Student: The target is a DUF86 domain-containing protein from Epsilonproteobacteria.

Target sequence: MECIMNNTLFEMIRLYKEIEKSACIDFEDLRKKNLDEKFFEDYNNIRIVNSFLFNFSKLQDKIGSKLFKKFLYELQEIDSFEVSMIEILNILEKLNILQIDEWQRLREIRNILAHEYTYDLNERIENIQIAMEGFTFLQKILNRIEKKANETLKR

Starting minibinder: DDEDDEEMEEFLQKGIDLALEQGVSPKVIKKILKENDESDAAFMLFYIGQQRYYAKQLGIDYDDDEFFQ

Folding the sequences together gives this model.
């Protein structure tokens, strides 16, 4: 296959890696701190957490709703965007891009975090920590897609 | 695909409702809806509302433009 710069797919990858970089800055800041009651008494910490959670949610949604279909279409694994998400996830798992149960847990934690403001503090801390672990999974998915796209579509 | 579309519509409406509940001005909400796609707007509205909620609890003045940077 001739290396034609697929601007739409590679533009998506570039744009979504910028979101990942923004989330990563906040992720690294959060890793340096103790997530406890004192953490939530400092408004700057709340700003960092909310910025991280926003970029985490945005990245997870963009990958799932846009990138997966475009990626598989360009790889000729699907020939229509009408394919169900279940079928998309099965193909991605066979390609070693993700594990379906890990992806479903990511969607679950995103939904829990975007449900209400007034969670019990211990529950909120736990959910933030789970989101931080989930972010590393998102990073791996994005990197695997980039690597596979480069290996298959750029020669 | 259908499940994801319905979830995002629900998140957008929830984000609007929660932002209004927290006192985010309708002008800011309209700007977010105009300048962003549906999913970005949904998450922006939710997290702006959440940030305003915590600012109120801590007695801090909140500037709606702060979330945009």
């Amino acid at each position: 296959m001739e290396c034609i710069m697929n601007n739409t797919l590679f533009e998506m990858i570039r744009l979504y890696k910028e979101i990942e970089k923004s989330a990563c800055i906040d992720f690294e800041d959060l890793r340096k701190k103790n997530l406890d009651e004192k953490f939530f008494e400092d408004y700057n910490n709340i700003r960092i957490v909310n910025s991280f959670l926003f970029n985490f949610s945005k990245l997870q949604d963009k990958i799932g709703s846009k990138l997966f279909k475009k990626f598989l279409y360009e790889l000729q694994e699907i020939d229509s965007f009408e394919v169900s998400m279940i079928e998309i996830l099965n193909i991605l798992e066979k390609l070693n891009i993700l594990q379906i149960d890990e992806w479903q847990r990511l969607r679950e934690i995103r939904n829990i975090l975007a449900h209400e403001y007034t969670y019990d503090l211990n529950e909120r801390i736990e959910n933030i920590q789970i989101a931080m672990e989930g972010f590393t999974f998102l990073q791996k998915i994005l990197n695997r897609i980039e690597k596979k796209a480069n290996e298959t579509l750029k020669r | 695909d259908d499940e994801d579309d319905e979830e995002m519509e629900e998140f957008l409406q929830k984000g609007i409702d929660l932002a209004l509940e927290q006192g985010v001005s309708p002008k800011v909400i309209k700007k977010i809806l105009k300048e962003n796609d549906e999913s970005d707007a949904a998450f922006m509205l939710f997290y702006i509302g959440q940030q305003r909620y915590y600012a109120k609890q801590l007695g801090i003045d909140y500037d709606d433009d702060e979330f945009f940077q």

All structures and binding effects here are computed, not measured.

Should the binder swap F67->Y be considered a gain in binding?

Tutor: No, it is predicted to lose a great deal. F67 rests against target F54, whereas tyrosine finds no lasting contact. Its added hydroxyl may suit that nonpolar spot poorly.

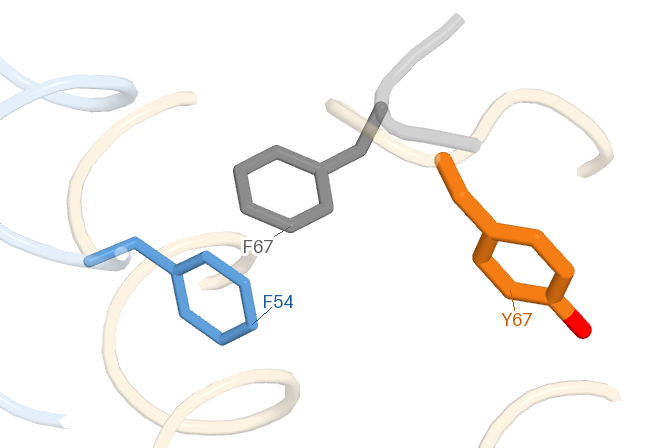
F67->Y beside target F54, with the old side chain gray, the new one orange and the target blue. Dashes in these pictures mark polar contacts in a single prediction; a bond that most other predictions lack is treated as absent in the text.

Student: How does M44->S alter the interaction?

Tutor: The modelled interaction is greatly diminished. Methionine covers target F54, which serine hardly reaches, and binder F67 loses that ring too. Less nonpolar packing is a plausible cause.

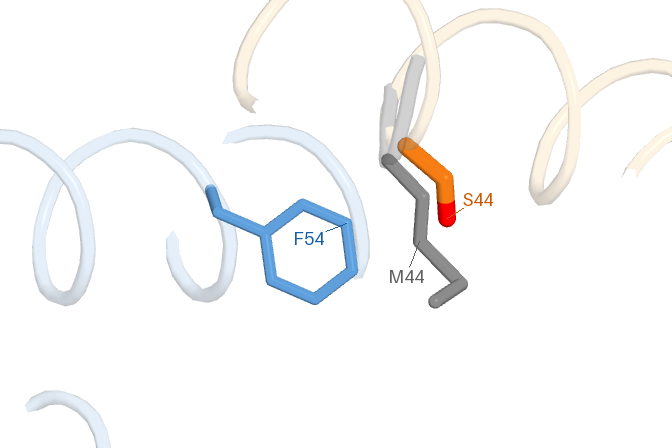
M44->S beside target F54.

Student: Is F43->L worth pursuing?

Tutor: Not for binding by itself; the prediction is about unchanged. Leucine keeps target F54, S57 and K58 while giving up D61 and R110, so an aromatic ring seems dispensable here.

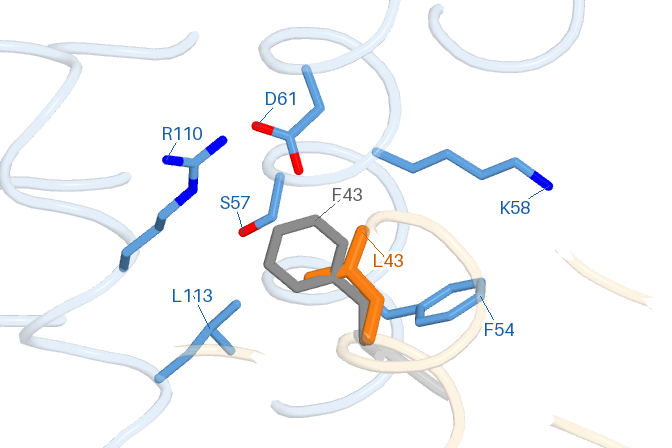
F43->L among target F54, S57, K58, D61 and R110.

Student: Does combining F43->L, M44->S and Q50->K gain binding?

Tutor: Yes, it gains predicted binding and becomes the current lead. Binder Q50 touches target Y117 and hydrogen-bonds to R124. Lysine keeps Y117 and trades R124 for contact with N50, a hydrogen bond to the L113 backbone and a salt bridge with E116. Binder L43 now reaches target L113 as well, while S44 still only grazes F54. Since neither of those two swaps helps alone, lysine is the likely contributor, though it is not isolated.

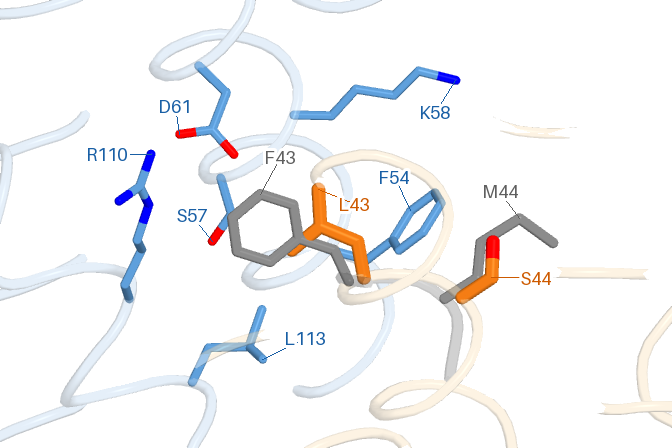
F43->L and M44->S near target F54, S57, K58 and L113.

Student: What do K50->A, Q51->I and L58->N do to the current lead's interaction?

Tutor: They sharply diminish it in the prediction, leaving no reliable bound arrangement. Alanine cannot bridge to target E116, isoleucine cannot copy glutamine's side-chain hydrogen bond to target N50, and asparagine is more polar than the leucine lying on target Y43. Any of these could matter.

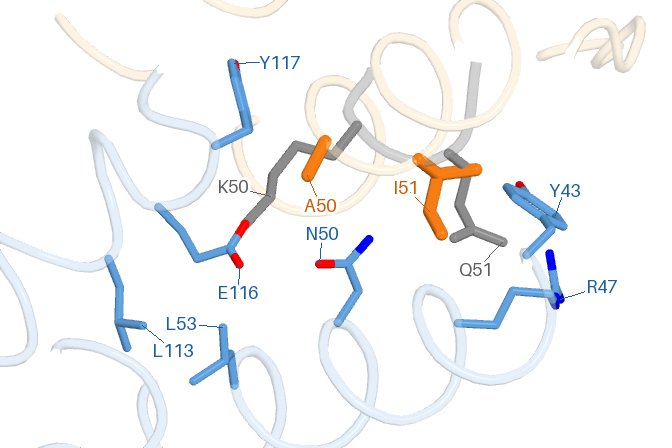
K50->A and Q51->I with target Y43, N50, L113 and E116.

Student: Is the mutant with L43->M, K50->R and L58->A worth pursuing?

Tutor: No, it is expected to bind worse. Methionine exchanges target L113 for D61, arginine keeps the E116 bridge but loses Y117, and alanine still touches Y43. Binder D37 also loses its bridge to target K62, and binder D40 sits near the like-charged target D61. The cost cannot be pinned on one swap.

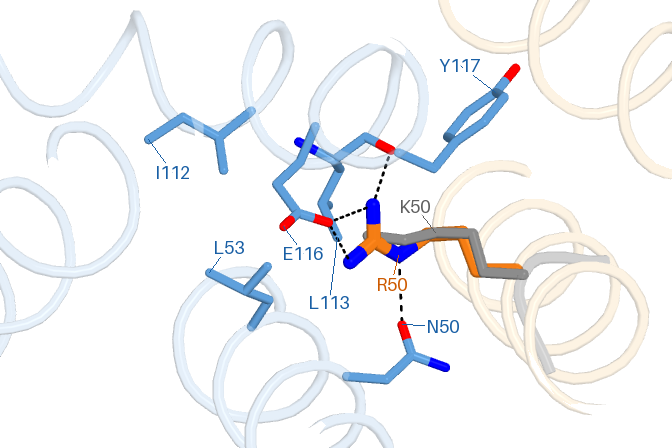
K50->R near target N50, L113, E116 and Y117.

Student: Do M8->F, Y47->F and K50->A amount to a gain?

Tutor: No, predicted binding falls. Either residue at position 8 only brushes target R110, and binder F47 keeps tyrosine's contacts while adding target L53. Alanine gives up lysine's bonds to target E116 and L113, a plausible but unproven explanation.

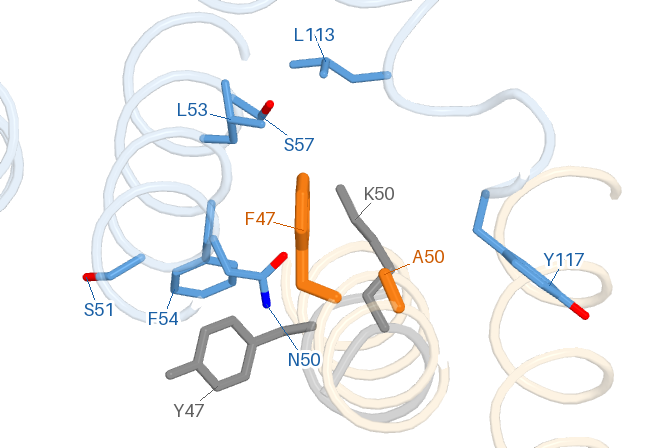
Y47->F and K50->A near target N50, L53, F54 and L113.

Student: How do F11->Q, K14->T and I60->Y change the interaction?

Tutor: The computed interaction is diminished. F11 lies against target R110, L113 and A114; glutamine instead hydrogen-bonds to R110 and touches H115. Threonine drops lysine's hydrogen bond to H115, while tyrosine, like isoleucine, meets target Y43. The losses along the binder's first helix may outweigh the new contacts.

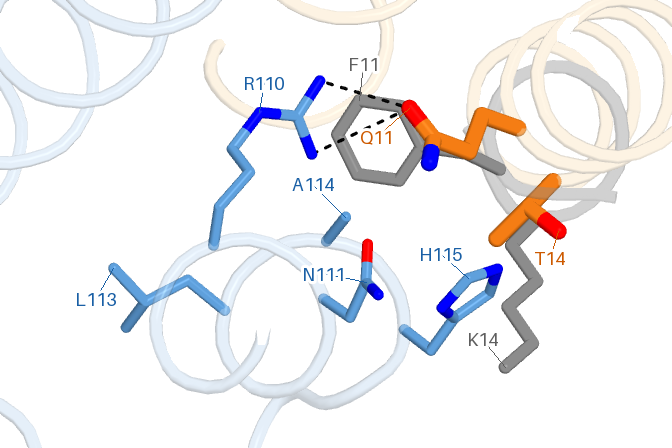
F11->Q and K14->T facing target R110, L113, A114 and H115.

Student: Is it worth pursuing D40->P with Y54->H and L58->N?

Tutor: No, predicted binding is far worse, and the binder cannot be placed with confidence. In the current lead, D40 pairs with target K62, Y54 contacts target Y43, I46, Y117 and R124, and L58 leans on Y43. Proline removes a charge and may strain the helix, while the other swaps offer less nonpolar surface. Their effects cannot be separated.

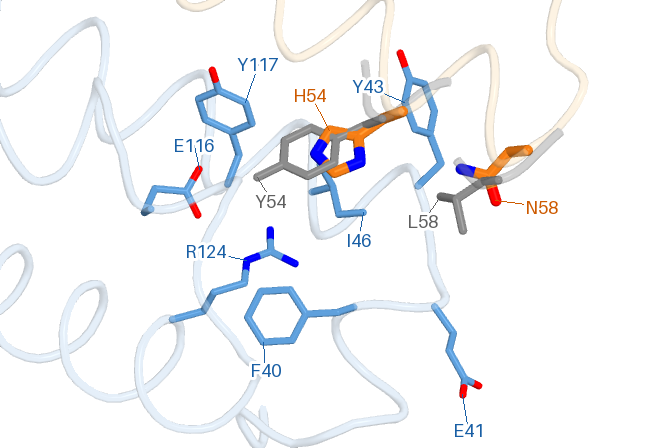
Y54->H and L58->N laid onto the earlier design's pose, near target Y43, I46, Y117 and R124.

Student: Should M8->V, S39->P and Y53->S count as a gain?

Tutor: No, they bring a large predicted loss. None of the new side chains holds a contact. Position 8 has little to lose, but S39's hydrogen bond to target D61 and Y53's packing against target Y117 both vanish, and binder L18 leaves Y117 too. Damage at both sites may add up.

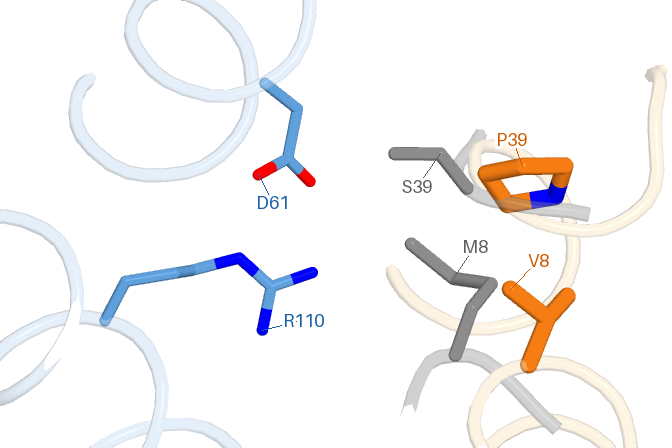
S39->P and M8->V with target D61 and R110.

Student: How does F11->A alone affect the interaction?

Tutor: It is predicted to weaken. Alanine loses the ring's contacts with target R110, L113 and A114, and binder L43 and F46 also lose L113. The ring seems to support a shared hydrophobic cluster.

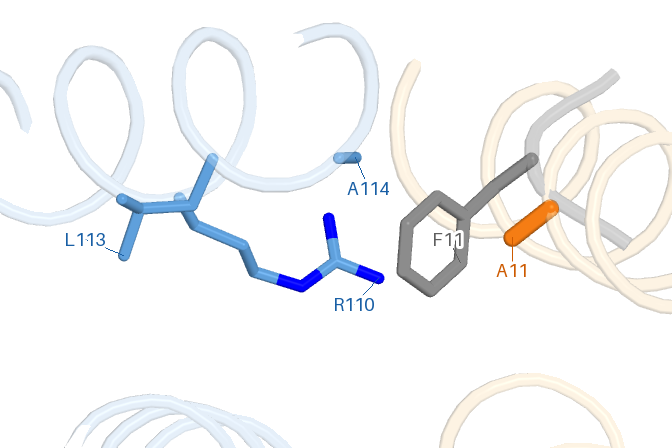
F11->A beside target R110, L113 and A114.

Student: Is S39->K worth taking further?

Tutor: No, it is expected to bind far worse. Serine hydrogen-bonds to target D61, but lysine, despite its complementary charge, merely skims target S65. The binder shifts, and its K50 loses the bridge to target E116. Fit apparently matters more than charge here.

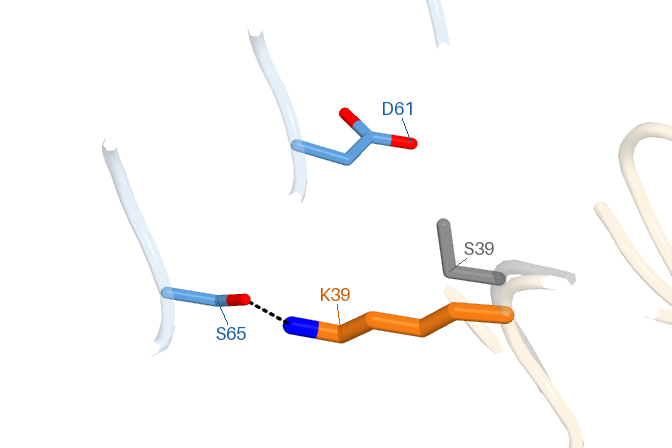
S39->K near target D61 and S65.

Student: Is Y47->W a gain-of-binding mutant?

Tutor: No, modelled binding drops steeply. Tryptophan still meets target N50 and F54, but the backbone hydrogen bond with N50 goes, as does binder L43's contact with target L113. The bulkier ring may disturb how the helix sits.

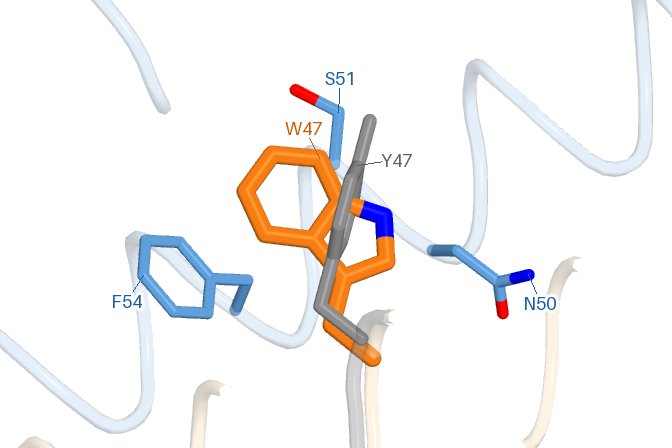
Y47->W against target N50, S51 and F54.

Student: What happens to the interaction with L43->F, Y47->Q and K50->N?

Tutor: It is predicted to be greatly diminished. Phenylalanine keeps leucine's contacts and adds target D61. Glutamine, however, retains only target F54, and asparagine forms neither of lysine's bonds to target E116 and L113. Those losses probably dominate.

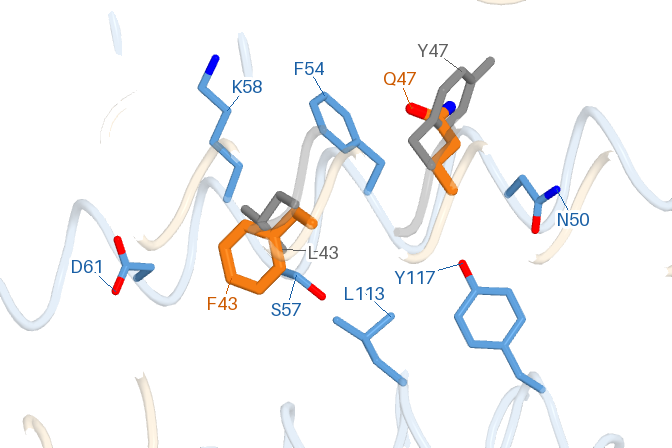
L43->F and Y47->Q near target N50, F54, D61 and L113.

Student: Is D1->S worth pursuing?

Tutor: Not for binding, which is computed to be about the same. Aspartate scarcely reaches target S84 and M85, and serine has no stable partner, so little seems at stake. The current lead stays.

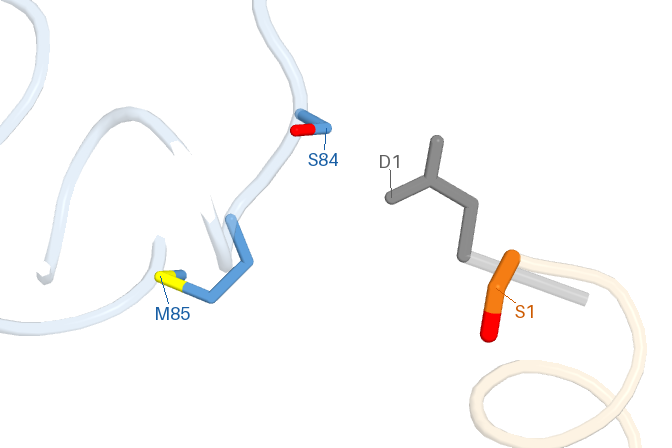
D1->S near target S84 and M85.

Student: Should I60->K be considered a gain?

Tutor: Yes, it gains predicted binding and becomes the current lead. Both side chains rest on target Y43 from a binder loop. Binder F67 picks up target F54, while binder Q51 loses a backbone hydrogen bond with Y43. No new salt bridge appears, and the contacts do not clearly explain the gain.

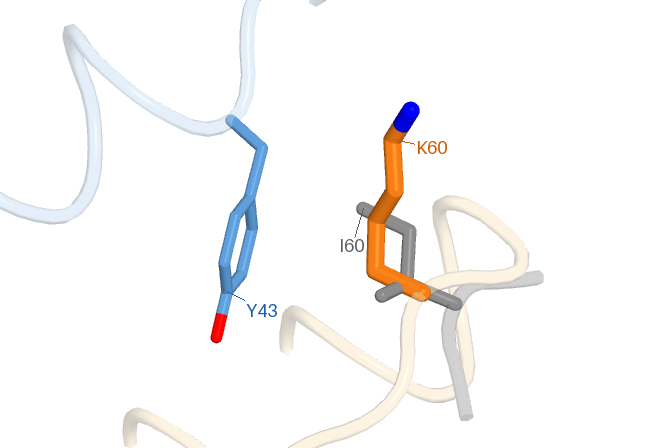
I60->K beside target Y43.

Student: How does Q51->H alter the interaction?

Tutor: The modelled interaction is diminished. Glutamine hydrogen-bonds to both target Y43 and N50, whereas histidine keeps only Y43, and binder F67 slips off target F54. The rigid ring may be unable to serve both partners.

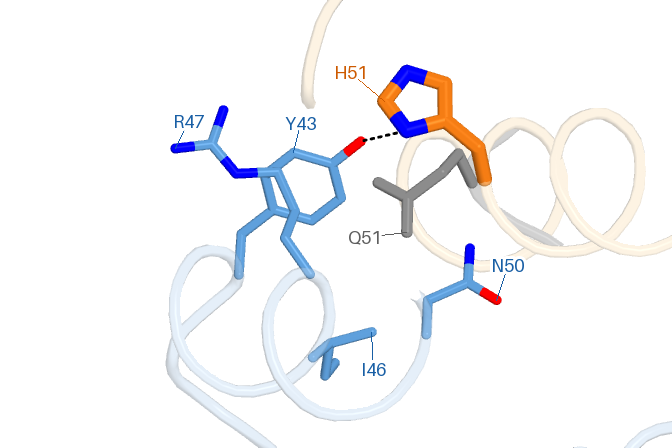
Q51->H among target Y43, I46, R47 and N50.

Student: Which design comes out best overall?

Tutor: The one carrying F43->L, M44->S, Q50->K and I60->K. It is predicted to bind far better than the start, with a confidently modelled interface.

Its sequence: DDEDDEEMEEFLQKGIDLALEQGVSPKVIKKILKENDESDAALSLFYIGKQRYYAKQLGKDYDDDEFFQ

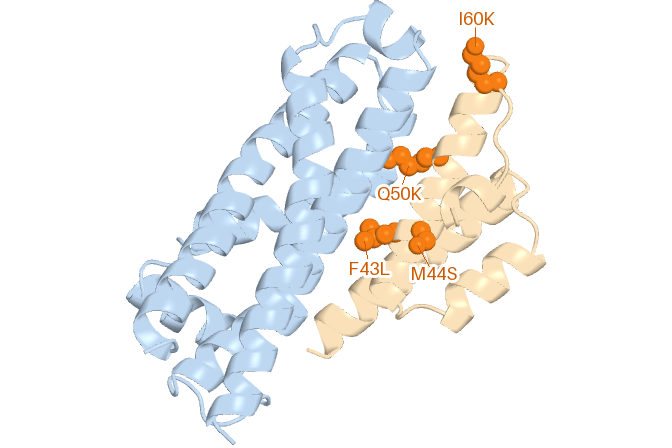
The final complex, with the target pale blue, the binder pale orange and side chains that differ from the start as orange spheres.

Student: What does this target want from a binder?

Tutor: The predictions favor an interface carried by the binder's third helix, mixing nonpolar packing with well-placed polar groups. On the polar side, they favor a small hydrogen-bonding serine at 39 for target D61, lysine at 50 for target E116 and the L113 backbone, and glutamine at 51 for target Y43 and N50.

For packing, they favor leucine or phenylalanine at 43, a ring smaller than tryptophan at 47 and phenylalanine at 67, all around target F54, plus phenylalanine at 11 against target L113. Lysine is preferred to isoleucine at 60. The best design also keeps D40, Y53, Y54 and L58, though the evidence for these comes only from combined swaps.

The predictions argue against lysine at 39, tryptophan at 47, histidine at 51, tyrosine at 67 and alanine at 11. They also disfavor serine at 44 on its own, although the best design carries it, so a swap is best judged together with its neighbors.